Student: The target is antibiotic biosynthesis monooxygenase from Mycobacteriales.

Target sequence: MPQVKVVATMEAKDGAGAEVERVLTDLAGKSRAENGCVSYEVFASAAAPGTFVTIETWADEGALEAHMRGLNLKFAASALREHLAGAPALHPLRPVES

Starting nanobody sequence: QVQLVESGGGMVQPGGSLRLSCAASGFTFSVSVDSWVRRAPGKGPEWVSTISWLGGRIYYADSVKGRFTISRDNAKNTLYLQMNSLKPEDTALYYCARLTLDLLDHEPTLHWGQGTQVTVSS

This is the structural model for those sequences.
Amino acid sequence: MPQVKVVATMEAKDGAGAEVERVLTDLAGKSRAENGCVSYEVFASAAAPGTFVTIETWADEGALEAHMRGLNLKFAASALREHLAGAPALHPLRPVES
Amino acid sequence: QVQLVESGGGMVQPGGSLRLSCAASGFTFSVSVDSWVRRAPGKGPEWVSTISWLGGRIYYADSVKGRFTISRDNAKNTLYLQMNSLKPEDTALYYCARLTLDLLDHEPTLHWGQGTQVTVSS
Repeated sequence: MPQVKVVATMEAKDGAGAEVERVLTDLAGKSRAENGCVSYEVFASAAAPGTFVTIETWADEGALEAHMRGLNLKFAASALREHLAGAPALHPLRPVES
Repeated sequence: QVQLVESGGGMVQPGGSLRLSCAASGFTFSVSVDSWVRRAPGKGPEWVSTISWLGGRIYYADSVKGRFTISRDNAKNTLYLQMNSLKPEDTALYYCARLTLDLLDHEPTLHWGQGTQVTVSS
């Protein structure tokens, strides 16, 4: 069962950056306590105000699926709905070999 | 206006092979668990196979294990069922089913295609 690395990106509406940051910070703290969460980090873009990125690692696909169906993400999604310019883009990753 | 459209059905002799496809369109901002379900003449629906979003978890009904292979290509939004060593008992209308979770609405929804006919006869 390989680990799953995920990047999510999202854009705050004008004036909503602080609220998006607050919600994502709370989500990250709660997500780190979930079974199978290896890491969960939140970033604000240093170059593009209002752009936020999460970088997540889950022990396996099952842990990611449980997170996606779980209450922590449900409540965060509800809190973010009116503050995002659109839905987050979700990128499950595979390594690129050289 | 989400849509699932199956194709690849037809008539084949026992021992033959077919590959079914299910083309998905209109699904945005969601993840899904996809399944094949079949309905034989005069019978109720029978689950065939399920594949997780990233393909890491795959399940088969005992009646098809070793003969059928489910796969998905997320870049093409297409679900597949490779059916080998077909038997008359596999004759059925085959449906794809998609259980989605919209990332913002966080509500699961089950979607069905219209089906593609598979007929296995001598």

Tutor: Every structure here is a computed model, and every binding outcome is a prediction drawn from such models.

Student: What does the replacement V33A do in the binder?

Tutor: Predicted binding is essentially unchanged. V33, in CDR1, only grazes the target's R69, and alanine makes no lasting contact, so there seems little to lose by trimming it. The starting design stays.

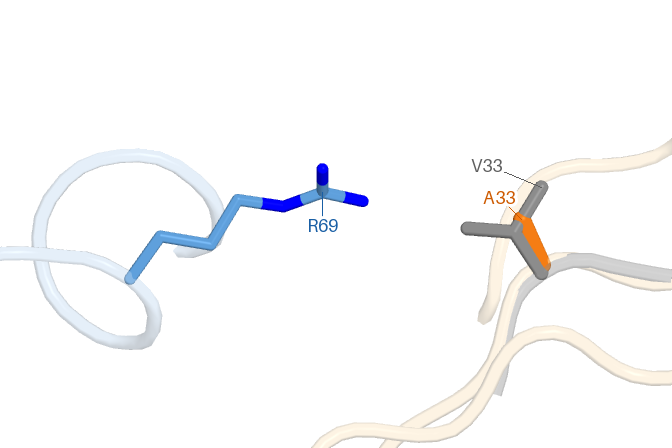
V33A beside target R69, with the old side chain gray, the new one orange and target residues blue. In every panel, a dashed line is a polar contact in that particular model; the text follows the consensus of the predictions, so the two can differ.

Student: What about V31I with L104R?

Tutor: This mutant is disfavored by the calculation. Binder V31 rests against target M68, while L104 in CDR3 lies on target A87 and P88 and forms a backbone hydrogen bond with R81. Arginine may suit that nonpolar patch poorly, but the mutant cannot be placed reliably, and either replacement could be responsible.

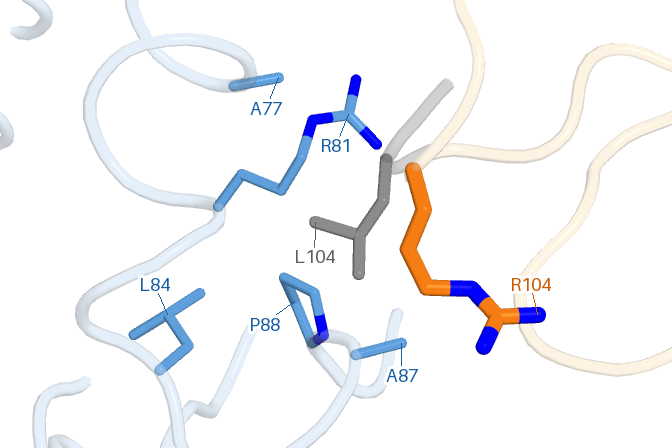
L104R with target A77, R81, L84, A87 and P88.

Student: And S52Y together with L104W?

Tutor: The pair is predicted to impair binding. In the starting design, S52 of CDR2 hydrogen bonds to target E61, and binder L104 covers target A87 and P88. Both replacements add bulky rings, so crowding is plausible, though there is no dependable model of the complex to confirm it.

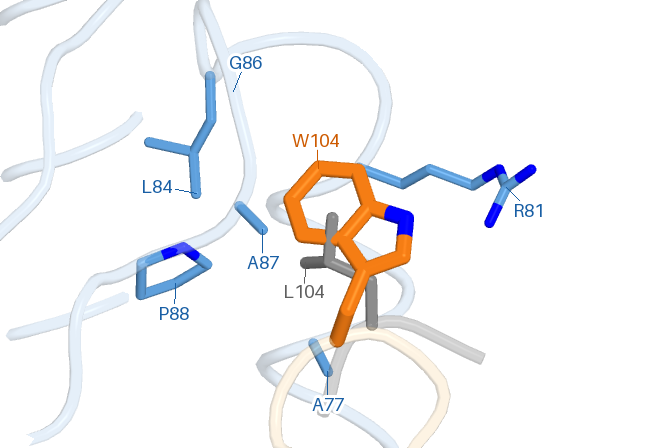
L104W with target A77, R81, L84, G86, A87 and P88.

Student: How do G55S and R57N fare?

Tutor: They give a far poorer predicted binder. Binder G55 brushes target E61, and binder R57 leans on target M1 and forms a salt bridge with E65. Asparagine removes the charge, and serine may restrict a turn that glycine allows. Both are inferences, since the mutant's position is uncertain.

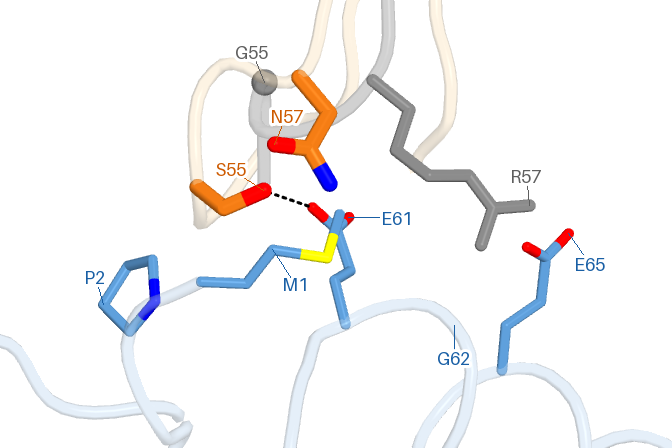
R57N and G55S with target M1, P2, E61, G62 and E65.

Student: What happens with W53M and R57K?

Tutor: They are computed to be unfavorable. Binder W53 spreads over target L90 and P92, with a backbone hydrogen bond to E61. Methionine lacks that broad ring, and lysine keeps R57's charge but offers fewer hydrogen bonds. No trustworthy arrangement emerges, and the two effects cannot be separated.

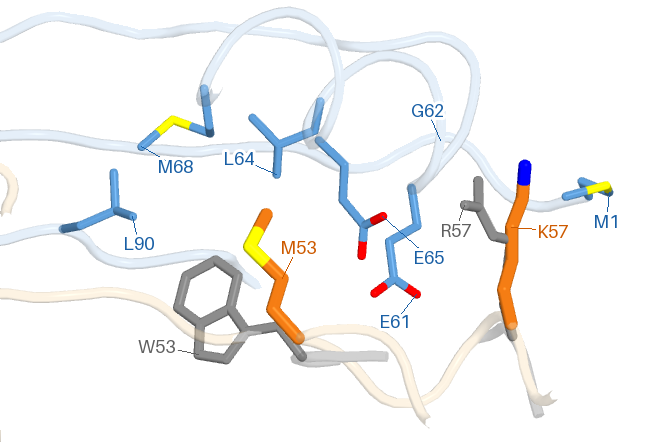
W53M and R57K with target M1, E61, G62, L64, E65, M68 and L90.

Student: What does S52Y do alone?

Tutor: It is strongly disfavored, so the starting design remains the best so far. Serine's short hydroxyl reaches target E61, whereas tyrosine probably needs too much room, and the mutant has no well-defined placement. The contacts do not explain why the penalty is milder alongside L104W.

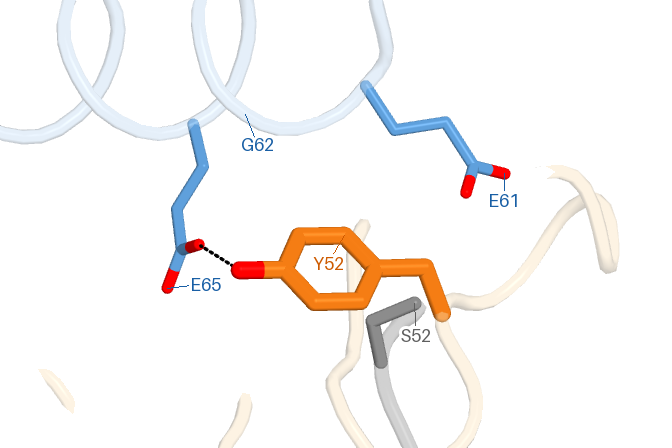
S52Y with target E61, G62 and E65.

Student: What about V33R and D105L?

Tutor: This mutant is predicted to improve binding and becomes the best design so far. Where valine hardly reached the target, R33 forms a salt bridge with target E65. Binder position 105 trades its salt bridge to target R81 for packing and a backbone hydrogen bond with the same residue, whose long side chain offers nonpolar surface as well as charge.

Nearby, binder R57 switches its salt bridge from target E65 to D60, and binder G55 gains a backbone hydrogen bond to target E61. Binder L104 exchanges packing against target P88 for R81, and binder V31 leaves target M68. This comparison alone cannot divide the credit between the replacements.

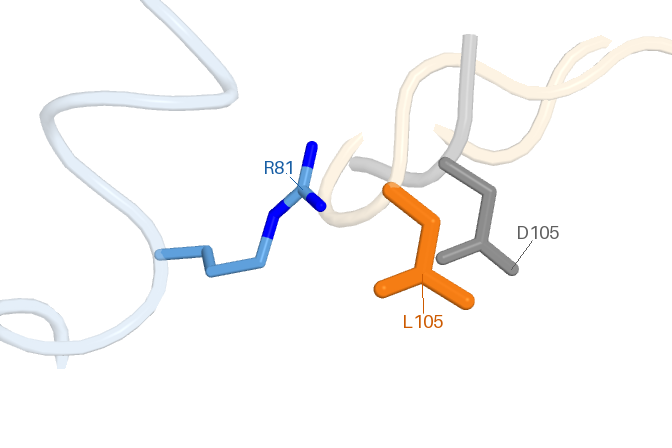
D105L beside target R81.

Student: With those carried forward, what do R33M and L103M do?

Tutor: They make a poorer predicted binder. Uncharged M33 loses the salt bridge and only skims target E65 and R69, while binder R57 returns from target D60 to E65. In CDR3, position 103 moves from target L90 to M68. The lost charge is a plausible cause, though it is not isolated here.

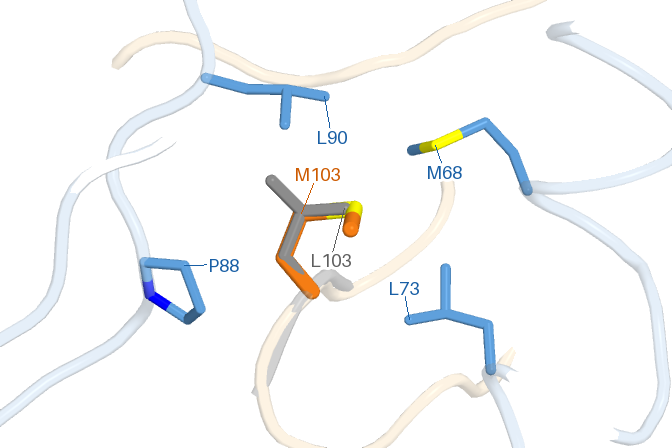
L103M with target M68, L73, P88 and L90.

Student: And S32L?

Tutor: It is favored by the calculation and joins the best design so far. Binder S32 has no stable contact, whereas leucine reaches target M68 and R69, probably burying their nonpolar portions. Packing also appears between binder R33 and target E65, binder W53 and target M68, and binder L54 and target V4.

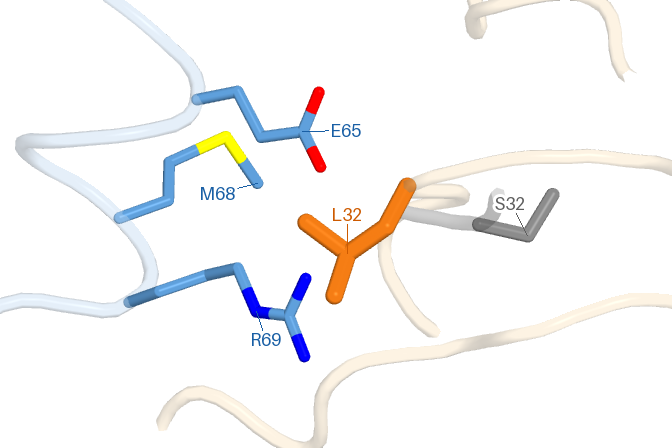
S32L with target E65, M68 and R69.

Student: How does S52K fare on that design?

Tutor: It is computed to be highly unfavorable. Lysine exchanges serine's hydrogen bond to target E61 for a salt bridge to E65, and binder R33 stops packing against that glutamate. A new charge pair apparently cannot repay what it displaces.

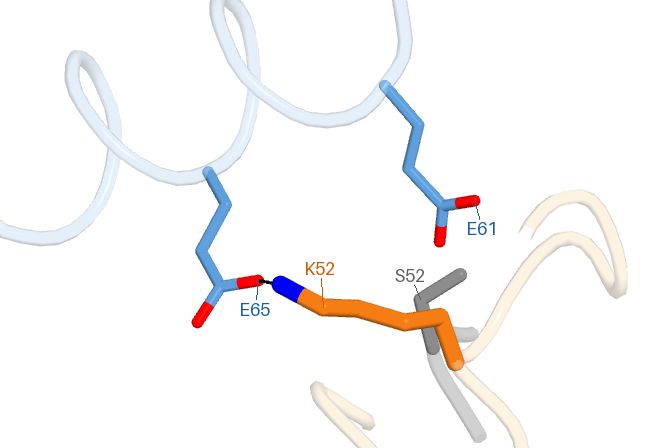
S52K with target E61 and E65.

Student: What about V31T?

Tutor: The calculation finds little difference, and it is not kept. Neither valine nor threonine holds a contact with the target in this design, which may explain the tolerance. Binder L104 loses touch with target G86 at no evident cost.

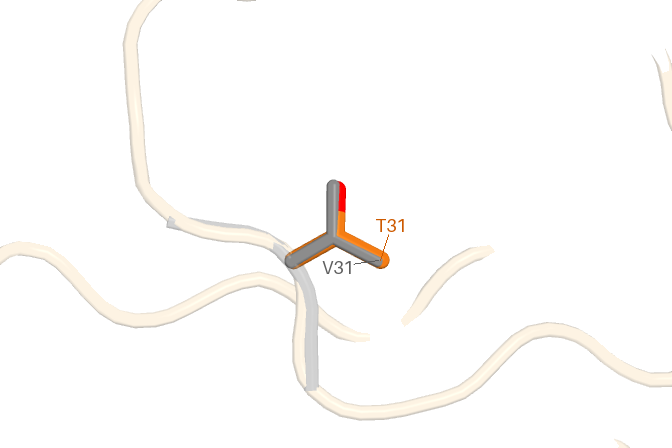
V31T, with no target residue near enough to be drawn.

Student: And S52R?

Tutor: This is a much poorer predicted binder. Arginine lies against target E61 and pairs with E65, but serine's hydrogen bond to E61 is gone. Tyrosine, lysine and arginine all fare badly here, suggesting that the position needs a small hydrogen-bonding side chain.

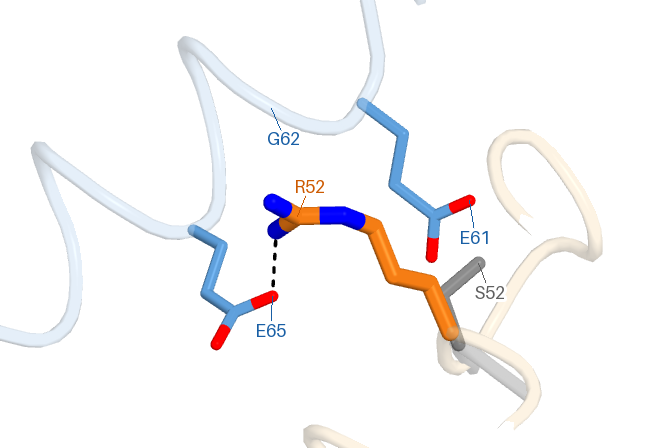
S52R with target E61, G62 and E65.

Student: What do S30F and L105D do together?

Tutor: They are predicted to impair binding. Binder S30 is only just within reach of target M68 and L90, while F30 settles against both and P92. However, binder L32 and W53 lose target M68, and W53 also loses L90, so the ring may simply displace its neighbors. Meanwhile, binder D105 gives up leucine's packing and backbone hydrogen bond with target R81 without recovering a salt bridge. Either replacement could account for the decline.

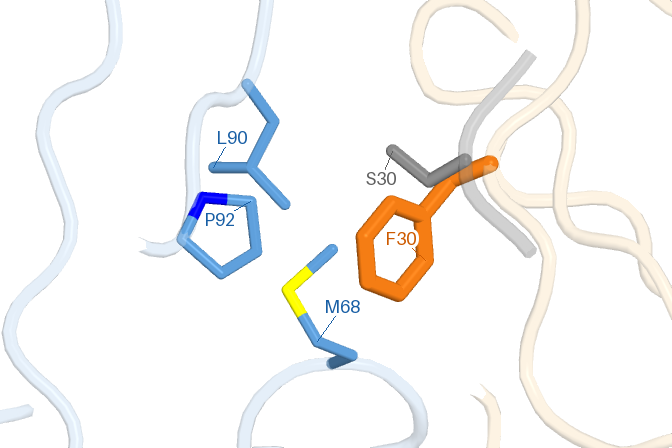
S30F with target M68, L90 and P92.

Student: What about R33G with R57K?

Tutor: The calculation strongly disfavors this mutant. Glycine removes R33's packing and salt bridge with target E65, leaving no persistent contact. Binder position 57 is by now peripheral, with either side chain just brushing target E61 and G62. That points toward R33G, although the pair cannot prove it.

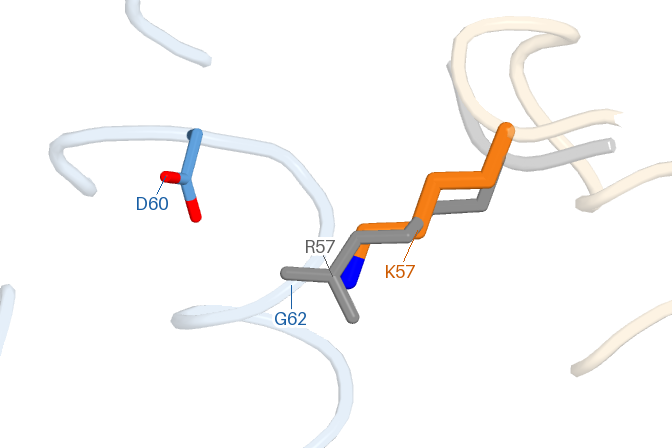
R57K with target D60 and G62.

Student: And R33V alone, restoring the starting residue?

Tutor: It is predicted to impair binding severely. Valine cannot supply the salt bridge to target E65, and the mutant finds no convincing placement. This isolates binder R33 as important in the best design so far, despite its closeness to the target's positively charged R69.

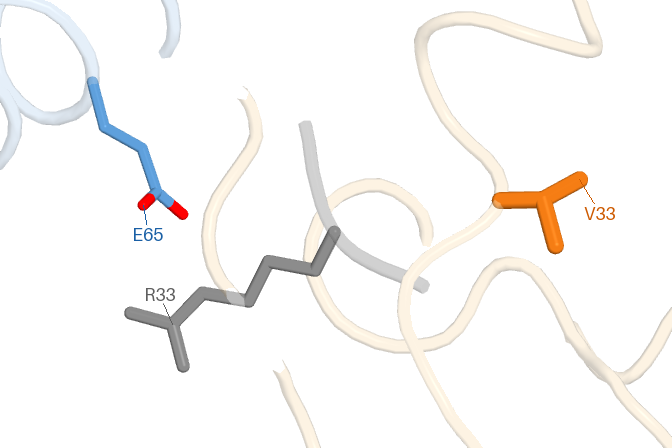
R33V laid onto the earlier design's pose, beside target E65.

Student: How does W53I fare?

Tutor: It is computed to be unfavorable. Tryptophan spans target M68, L90 and P92 and makes a backbone hydrogen bond to E61, whereas isoleucine merely grazes E61. Binder R33 also loses its packing against target E65. Being hydrophobic seems insufficient here without the ring's reach.

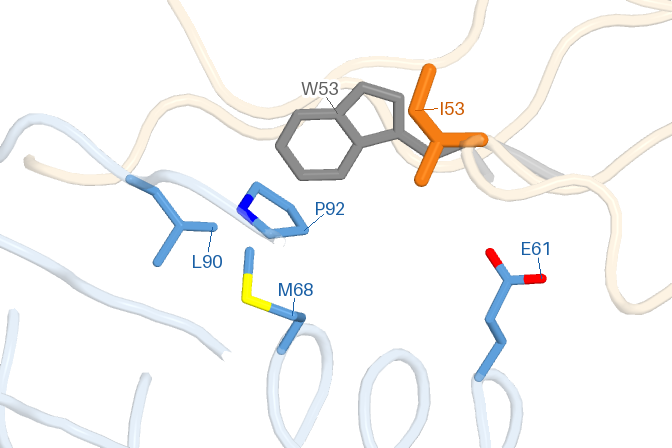
W53I with target E61, M68, L90 and P92.

Student: What happens with L54M and L103I?

Tutor: The result is a poorer predicted binder. M54 keeps leucine's contacts with target V4, E61 and P92, including the backbone hydrogen bond. I103 loses close packing with target P88 and L90, retaining only glancing contacts. Further along CDR3, L104 leaves target L84 and G86, and binder L105 loses its backbone hydrogen bond to target R81.

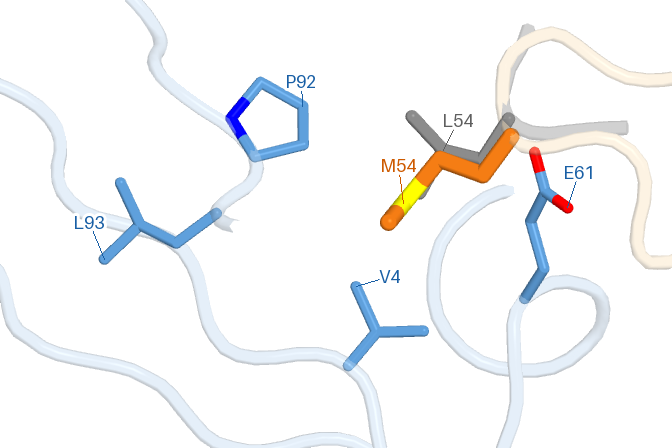
L54M with target V4, E61, P92 and L93.

Student: And L103I by itself?

Tutor: It is computed to be about neutral and is not kept. Isoleucine holds target L90 but not P88. Binder L104 and L105 suffer the same losses as in the double mutant, while binder H106 gains a hydrogen bond to the backbone of target G70. The previous decline therefore probably involves L54M, alone or in combination, though its preserved contacts do not show why.

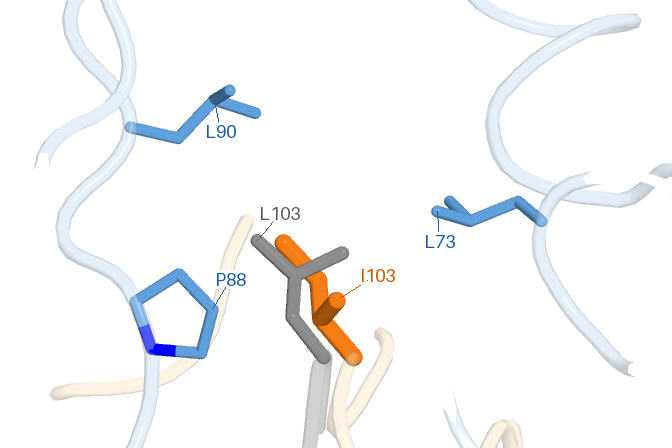
L103I with target L73, P88 and L90.

Student: Which design is best overall?

Tutor: The one carrying S32L, V33R and D105L. It is a far better predicted binder than the start, with moderate confidence in its modeled interface.

Final sequence: QVQLVESGGGMVQPGGSLRLSCAASGFTFSVLRDSWVRRAPGKGPEWVSTISWLGGRIYYADSVKGRFTISRDNAKNTLYLQMNSLKPEDTALYYCARLTLDLLLHEPTLHWGQGTQVTVSS

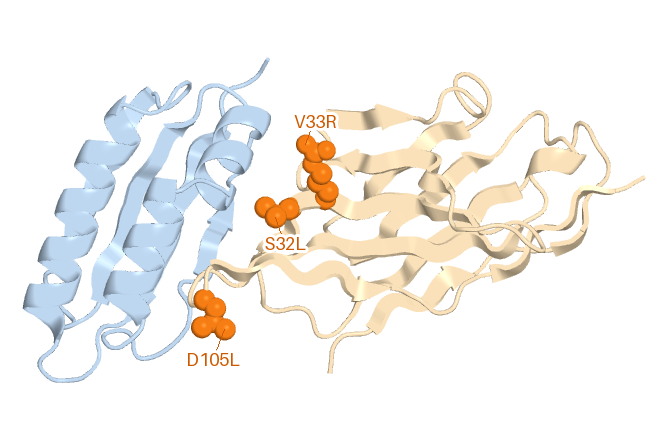
The final complex, with the target pale blue, the binder pale orange and side chains that differ from the start as orange spheres.

Student: What does this target want from a binder?

Tutor: The predictions favor a distinct partner for each of the target's glutamates E61 and E65. For E65, that is arginine at binder position 33. For E61, it is a small serine at binder position 52, supported by backbone hydrogen bonds involving W53, L54 and G56.

Around these, they favor nonpolar packing: leucine at binder position 32 against target M68 and R69, tryptophan at 53 across target M68, L90 and P92, and leucine at 54 against target V4 and P92. In CDR3, leucines at 101, 103, 104 and 105 cover target M68 and parts of the stretch from R81 to L90, although the benefit of L105 is never isolated. Binder H106 adds a hydrogen bond to the backbone of target M68 and rests against R69, L73 and K74.

Threonine at binder position 31 and isoleucine at 103 are each tolerated. The predictions argue against enlarging S52, removing R33's charge or shrinking W53, and they suggest caution with any new contact that displaces an existing one.